# A minibinder for a NifU N-terminal domain protein

The target is a NIF system FeS cluster assembly NifU N-terminal domain-containing protein: MDPIYQEIILDLYRHPHNAGIVENPSADGEESNPFCGDNIRITLKIKDGVITEIAHSGQGCAISQAAVSLLTDAVKNKNIADVKNLTAADIITMLGIPISHTREACATLGLKILQRII

The starting design is a 78-residue minibinder: HHNRPLTPGEKRRTLRRIRKHFAGFIYMVEKFMPYSSLFKIFKRLLQKNGLHWSDKRVKRILDDLYAQVAAAKAAAAQ

Here is the predicted structure of the unmutated complex.
Amino acid sequence: MDPIYQEIILDLYRHPHNAGIVENPSADGEESNPFCGDNIRITLKIKDGVITEIAHSGQGCAISQAAVSLLTDAVKNKNIADVKNLTAADIITMLGIPISHTREACATLGLKILQRII
Amino acid sequence: HHNRPLTPGEKRRTLRRIRKHFAGFIYMVEKFMPYSSLFKIFKRLLQKNGLHWSDKRVKRILDDLYAQVAAAKAAAAQ
């Protein structure tokens, strides 16, 4: 893996996109992955089947935090039907780096939460 | 952290490498991620790698990368 891709992942980790908590959310979900030490909470608002606000909070490895930043950017202002069609492979593709078998759960934790609560 | 100034040759090679990989990143995420987010990531990436340029110069380079990605996607669709 080229070091530049590692730096992009670390940038997303260190400067997370959509970090925080949505006030009075339509949906609120949280999940931990004790194996990786990750904990992610996602809060969002839905109006007319569209995600109008979304935020994430918690802690975790650089991969899980970078992935949830990318994910929340990708689904903001999107129809929930389309969001339900996202796959683990889509998230891994957005990361743009090879993800080991053992790291796939870290990369997809945010997607799992999001699809459960919408 | 070793923050010595880059030589002109190092700057050129560093920019070439960054442009290559960031163009690949844009190709994968541009329909999902807003320009402003990609600009902030790109500028920080340049700065971390010793390339401390004005927003105007960074924007020009990033816009060129967007144009390259658009051309590559158009070619792939044909």

## The site

The target offers nonpolar surface at Ile4, Tyr5, Ile8 and Leu12, and further along its chain at Leu70, Ala74 and Met94. Polar neighbors include Asp2, Glu7, Asp11, His15 and His17. The binder meets this site with two helices and their connecting loop.

All binding effects are estimated from computed structures, and none has been tested experimentally. Each round makes one or more swaps in the working design, the best binder so far.

## Side chains along both helices

Problem 1. What does R17M/F25N/F32A, all in the binder's first helix, do to the starting design?

Solution. The variant is predicted to bind far worse and is dropped. Met17 loses arginine's salt bridge to target Asp2. Asn25 touches target Tyr5 instead of Ile8, and Ala32 keeps target Met94 but loses Ala74. A charge and two rings disappear together, so their separate costs are unknown.

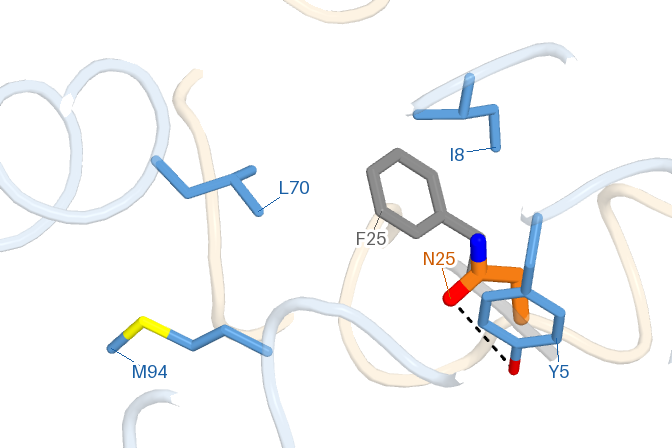
F25N beside target Tyr5 and Ile8, with the old side chain gray, the new one orange and target residues blue. Dashes in these pictures mark polar contacts in a single prediction; the description keeps to bonds found in a majority of the models.

Problem 2. How does R17Q/H21F/I41V, spanning both helices, compare with the start?

Solution. It is predicted to bind far worse. Target Asp2 loses both its salt bridge from binder Arg17 and its hydrogen bond from binder His21, while the shorter Val41 only grazes the target. Leaving a carboxylate beside a nonpolar ring without these partners may be costly, but no swap is isolated.

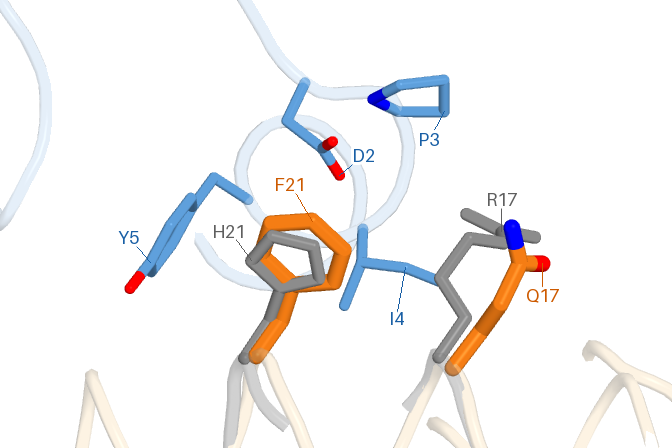
H21F and R17Q with target Asp2, Ile4 and Tyr5.

Problem 3. Does N49H, in the second helix, make a difference?

Solution. Predicted binding is about the same, so Asn49 stays. Histidine preserves the hydrogen bond to target Glu7 and adds contact with target Ile4. Both side chains can donate a hydrogen bond, which may make them interchangeable here.

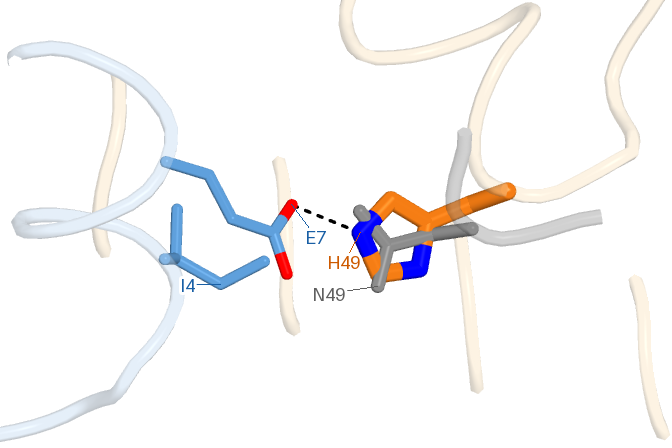
N49H with target Ile4 and Glu7.

Problem 4. What follows from H21F/I41V/N49D?

Solution. This combination is predicted to bind worse and is set aside. Phe21 lacks histidine's hydrogen bonds to target Asp2 and Tyr5. Val41 meets target Ile8 in place of Asp11, Leu12 and His17. Asp49 loses the bond to target Glu7, plausibly because the two acids repel. Any of these could contribute.

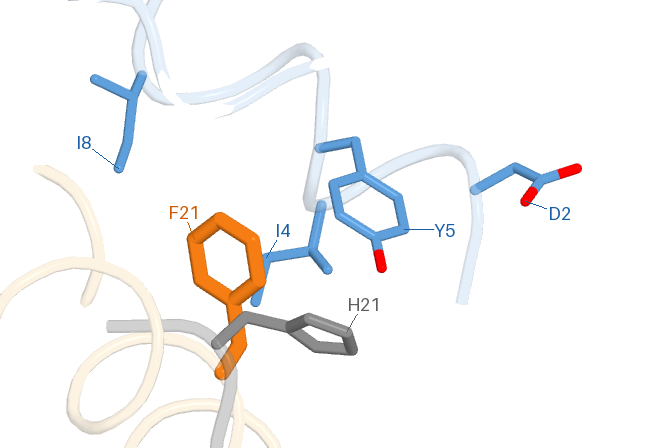
H21F among target Asp2, Ile4, Tyr5 and Ile8.

Problem 5. How does F25N fare by itself?

Solution. The single swap is predicted to bind far worse, and Phe25 remains. Its ring rests against target Ile8, whereas asparagine touches and hydrogen-bonds to target Tyr5. The new bond apparently cannot repay the loss of a large hydrophobic side chain on this nonpolar surface.

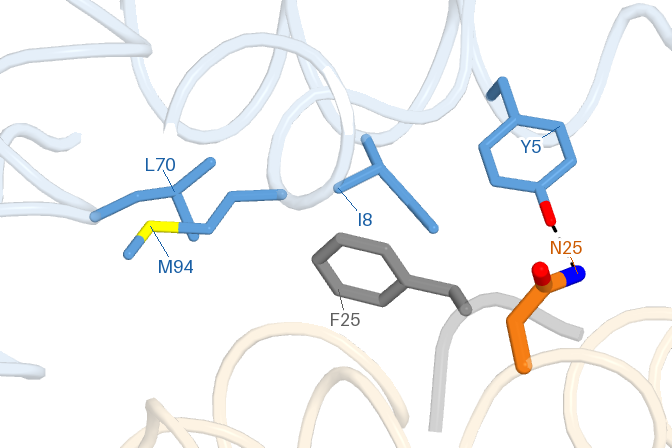
F25N with target Tyr5, Ile8, Leu70 and Met94.

Problem 6. What is the effect of F32L/L45P/N49D?

Solution. The design is predicted to bind far worse and cannot be placed reliably on the target, so its new contacts are unknown. Previously, binder Phe32 met target Ala74 and Met94, Leu45 met target Ile4 and Glu7, and Asn49 bonded to that glutamate. Proline may disrupt the second helix, though the other swaps could also matter.

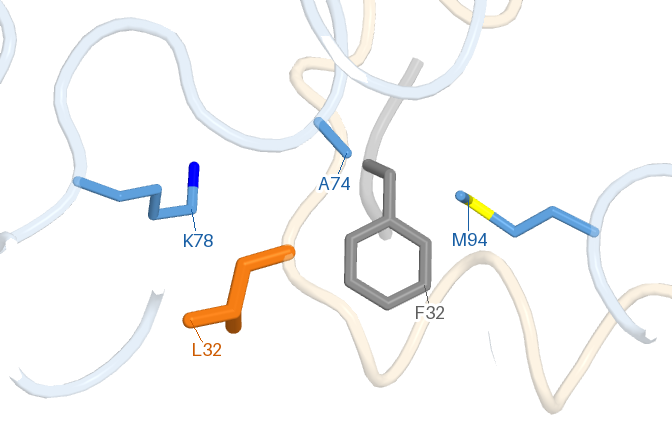
F32L near target Ala74, Lys78 and Met94.

## The second helix

Problem 7. How does the starting design respond to I41S?

Solution. It is predicted to bind better, and this variant becomes the working design. Ile41 lay against target Asp11, Leu12 and His17, while serine instead hydrogen-bonds to that aspartate. A small hydroxyl group may suit this partly polar patch. Elsewhere, binder Phe32 gains contact with target Asp73, and binder Leu45 loses target Ile4.

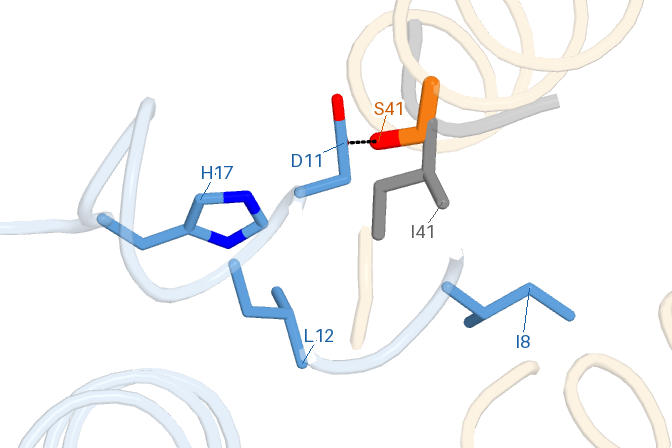
I41S with target Asp11, Leu12 and His17.

Problem 8. With Ser41 in the binder, what does N49H do?

Solution. It leaves predicted binding essentially unchanged and is not kept. Here Asn49 only brushes target Ile4, whereas histidine rests against it and hydrogen-bonds to target Glu7. Binder Ile18 meanwhile loses target Ile4. A better-connected residue need not improve the whole interface.

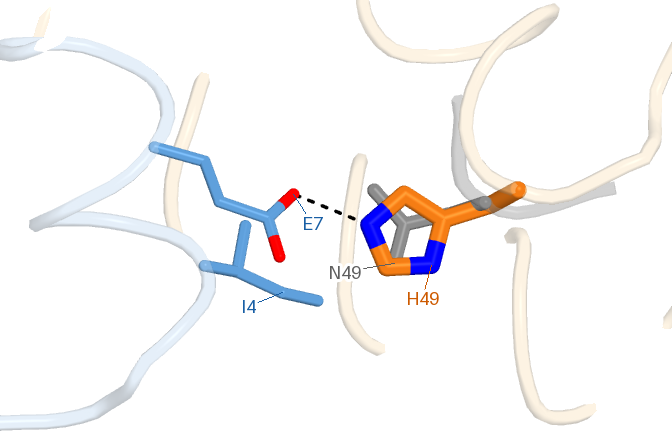
N49H beside target Ile4 and Glu7.

Problem 9. What about S37A, earlier in the same helix?

Solution. The variant is predicted to bind about as well, so Ser37 stays. Serine and alanine both make only glancing contact with target His17, suggesting that the hydroxyl contributes little in this arrangement.

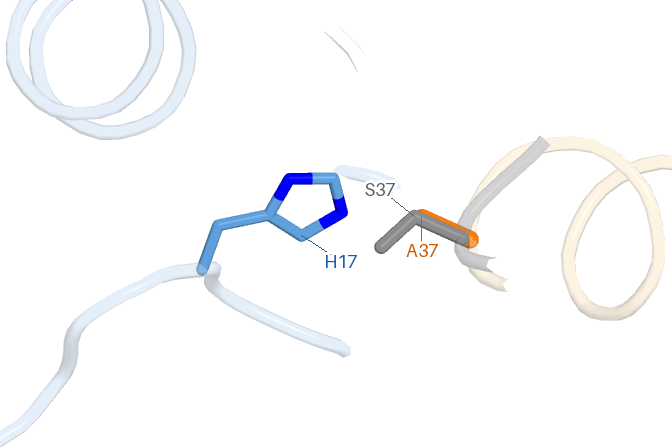
S37A near target His17.

## The first helix and its neighbors

Problem 10. How does I18V/H21Y/F25I affect the working design?

Solution. The result is predicted to bind far worse, with no dependable placement on the target. In the working design, Ile18 touches target Ile4, His21 bonds to target Asp2, and Phe25 reaches target Tyr5, Ile8, Leu12 and Leu70. Reshaping these neighbors together may spoil the fit of the helix face, but the blame cannot be divided.

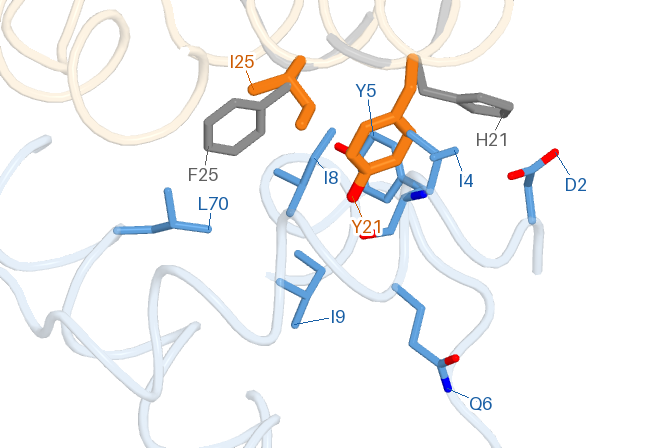
H21Y and F25I, laid onto the earlier design's pose, with target Asp2, Tyr5, Ile8 and Leu70.

Problem 11. What happens with F25L alone?

Solution. The leucine variant is predicted to bind far worse and is discarded. Phenylalanine spanned target Tyr5, Ile8, Leu12 and Leu70, but with leucine no trustworthy bound arrangement emerges. Together with F25N, this suggests that the position needs a ring's size or flat shape as well as hydrophobicity.

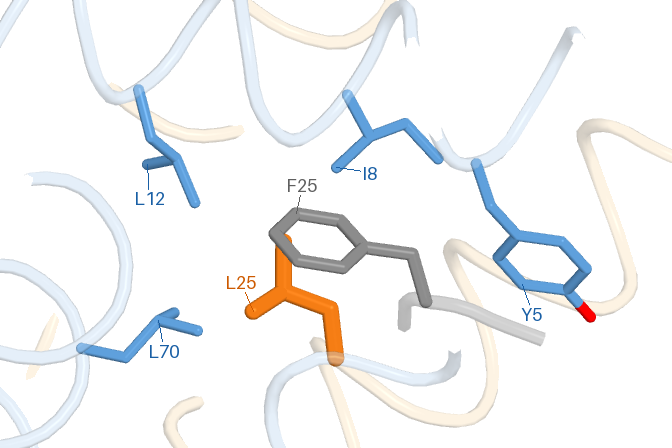
F25L with target Tyr5, Ile8, Leu12 and Leu70.

Problem 12. Where does F25Y/S37A/S41I stand against the working design?

Solution. It is predicted to bind better, and all three swaps carry forward. The binder shifts on the target. Tyr25 keeps an aromatic ring against target Tyr5 and hydrogen-bonds to the backbone of target Met94. Ala37 now meets target Asp73, while Ile41 trades serine's bond to target Asp11 for contact with target Ile8 and His17. Binder Phe32 also gains target Leu86.

Tyrosine's hydroxyl offers a plausible anchor, but F25Y is not tried alone, so the gain belongs to the combination. The shift may explain why isoleucine is acceptable again at binder position 41.

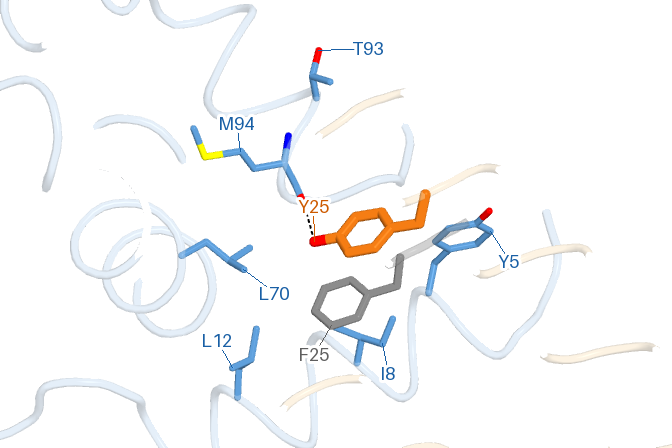
F25Y with target Tyr5, Ile8, Thr93 and Met94.

Problem 13. In this new working design, what does F32M change?

Solution. Predicted binding stays about level, and Phe32 is retained. Methionine keeps the contacts with target Asp90, Thr93 and Met94, losing Leu86. A long, flexible nonpolar chain seems able to stand in for this ring.

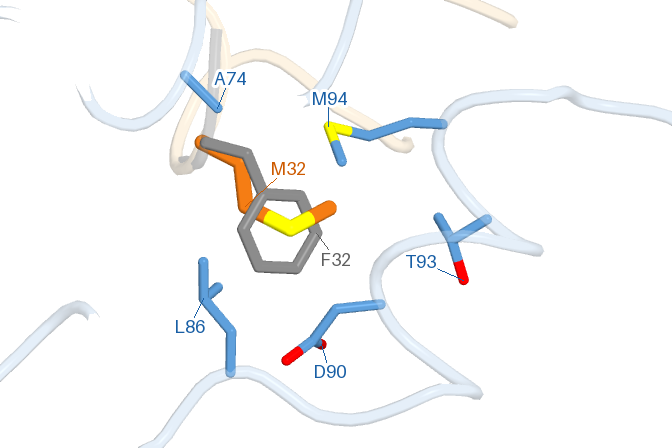
F32M among target Leu86, Asp90, Thr93 and Met94.

Problem 14. How does F22V/A37K/I41S turn out?

Solution. It is predicted to bind far worse, and its position on the target is too uncertain to read contacts. Before, Phe22 touched target Ile8, Ala37 touched target Asp73, and Ile41 touched target Ile8 and His17. Shrinking two partners of that isoleucine, or crowding in a lysine, could be responsible. The earlier success of I41S is no guarantee in a different setting.

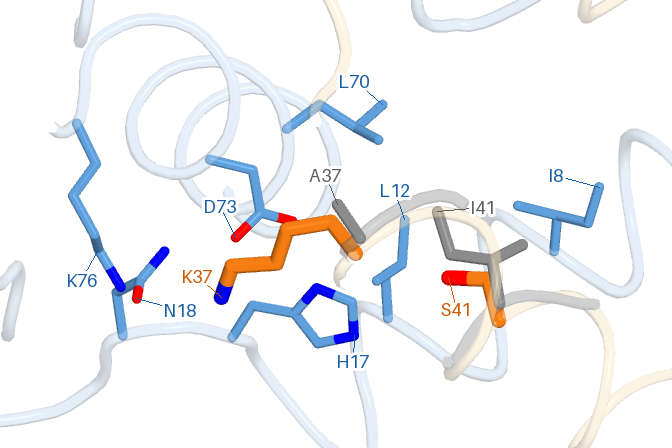
I41S and A37K, laid onto the earlier design's pose, with target Ile8, His17 and Asp73.

## Around target Glu7 and Asp90

Problem 15. What is the result of K48H in the second helix?

Solution. The two designs are predicted to bind about equally, so Lys48 stays. Lysine sits near the like charge of target Arg14, while histidine removes that pairing and touches target Glu7. The contacts do not explain why this brings no gain.

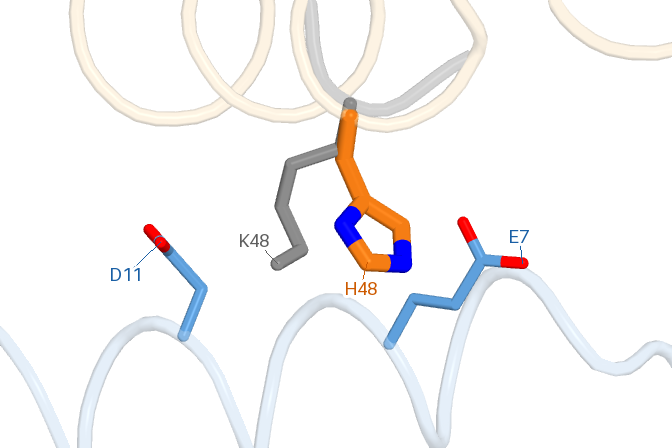
K48H with target Glu7 and Asp11.

Problem 16. How does N49H behave in the binder carrying Tyr25?

Solution. Once again predicted binding is about the same, and Asn49 is kept. Either residue hydrogen-bonds to target Glu7, and the contacts gained and lost elsewhere have no clear net effect.

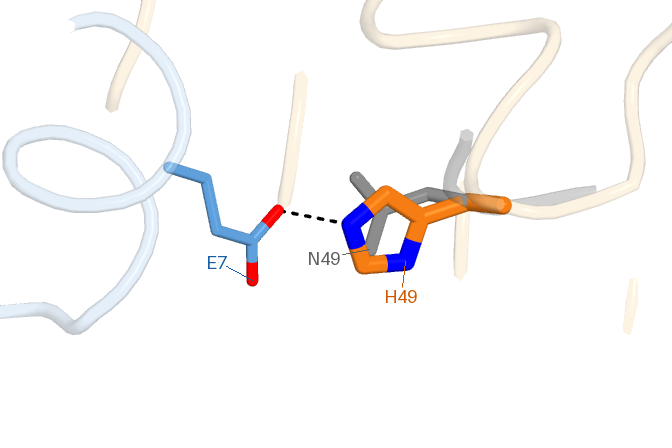
N49H next to target Glu7.

Problem 17. What does F32Y do in the first helix?

Solution. The variant is predicted to bind much as before and is not adopted. Tyrosine preserves the ring's contacts with target Leu86, Asp90, Thr93 and Met94, and adds a hydrogen bond to the aspartate. That bond may merely replace ones made with water.

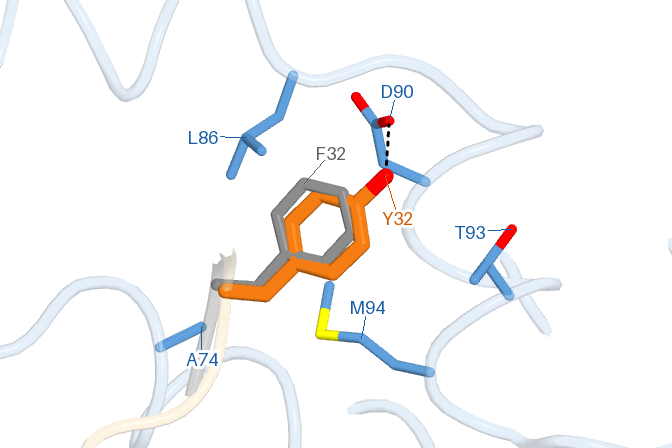
F32Y with target Leu86, Asp90, Thr93 and Met94.

## Between target Tyr5 and Met94

Problem 18. How does H21V/Y25V/V29L, along the first helix, compare?

Solution. It is predicted to bind far worse, leaving the working design in place. Val21 still touches target Asp2, Ile4 and Tyr5 but loses histidine's hydrogen bonds. Val25 keeps target Tyr5 without the bond to the target Met94 backbone. Leu29 meets that methionine, where valine met target Thr93. Lost bonds and a lost ring are plausible causes, though the swaps are not separated.

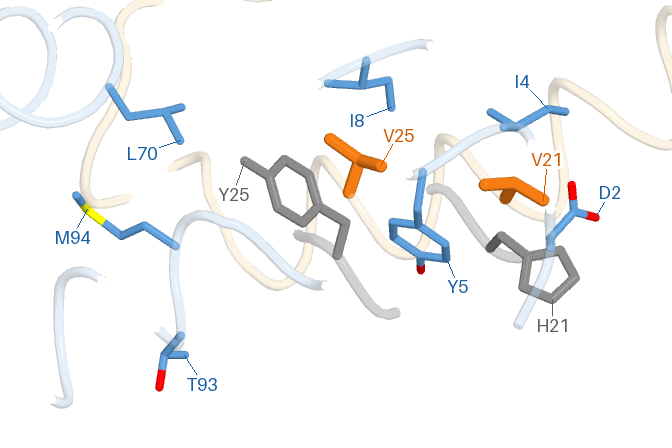
H21V and Y25V with target Asp2, Ile4, Tyr5 and Met94.

## The whole interface

The best design comes from round 12 and differs from the start by F25Y/S37A. It is predicted to bind far better than the start, and its modeled interface is confident.

Its sequence is: HHNRPLTPGEKRRTLRRIRKHFAGYIYMVEKFMPYSALFKIFKRLLQKNGLHWSDKRVKRILDDLYAQVAAAKAAAAQ

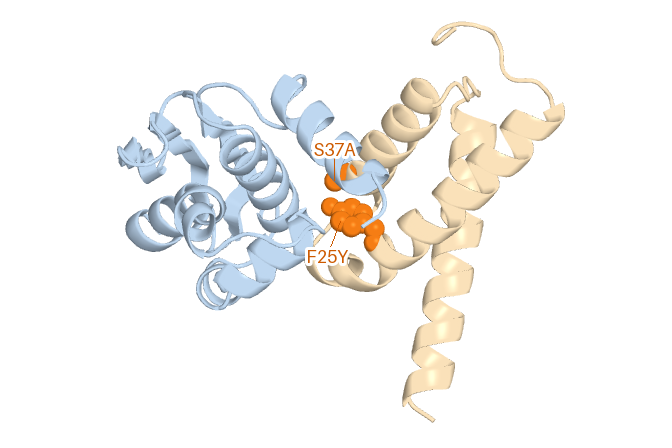
The final complex, with the target pale blue, the binder pale orange and side chains that differ from the start as orange spheres.

The predictions most clearly favor an aromatic ring at binder position 25, beside target Tyr5. In the best design it is a tyrosine that also bonds to the backbone of target Met94. They also appear to favor Arg17 and His21 as polar partners for target Asp2, although that evidence comes only from combined swaps.

Around these, the best design sets hydrophobic Phe22 and Ile41 against target Ile8, and Leu45 against target Ile4. Binder Arg44, never varied, pairs with target Asp11 and His15. Binder position 41 seems to depend on context, since serine is preferred in the starting background. There is more freedom at binder position 32 (phenylalanine, methionine or tyrosine), 37 (alanine or serine, compared before the shift), 48 (lysine or histidine) and 49 (asparagine or histidine, to bond with target Glu7).

Above all, the predictions disfavor a small polar or aliphatic side chain at binder position 25. Less certainly, they argue against removing the partners of target Asp2, facing target Glu7 with an acid, or putting proline in the second helix.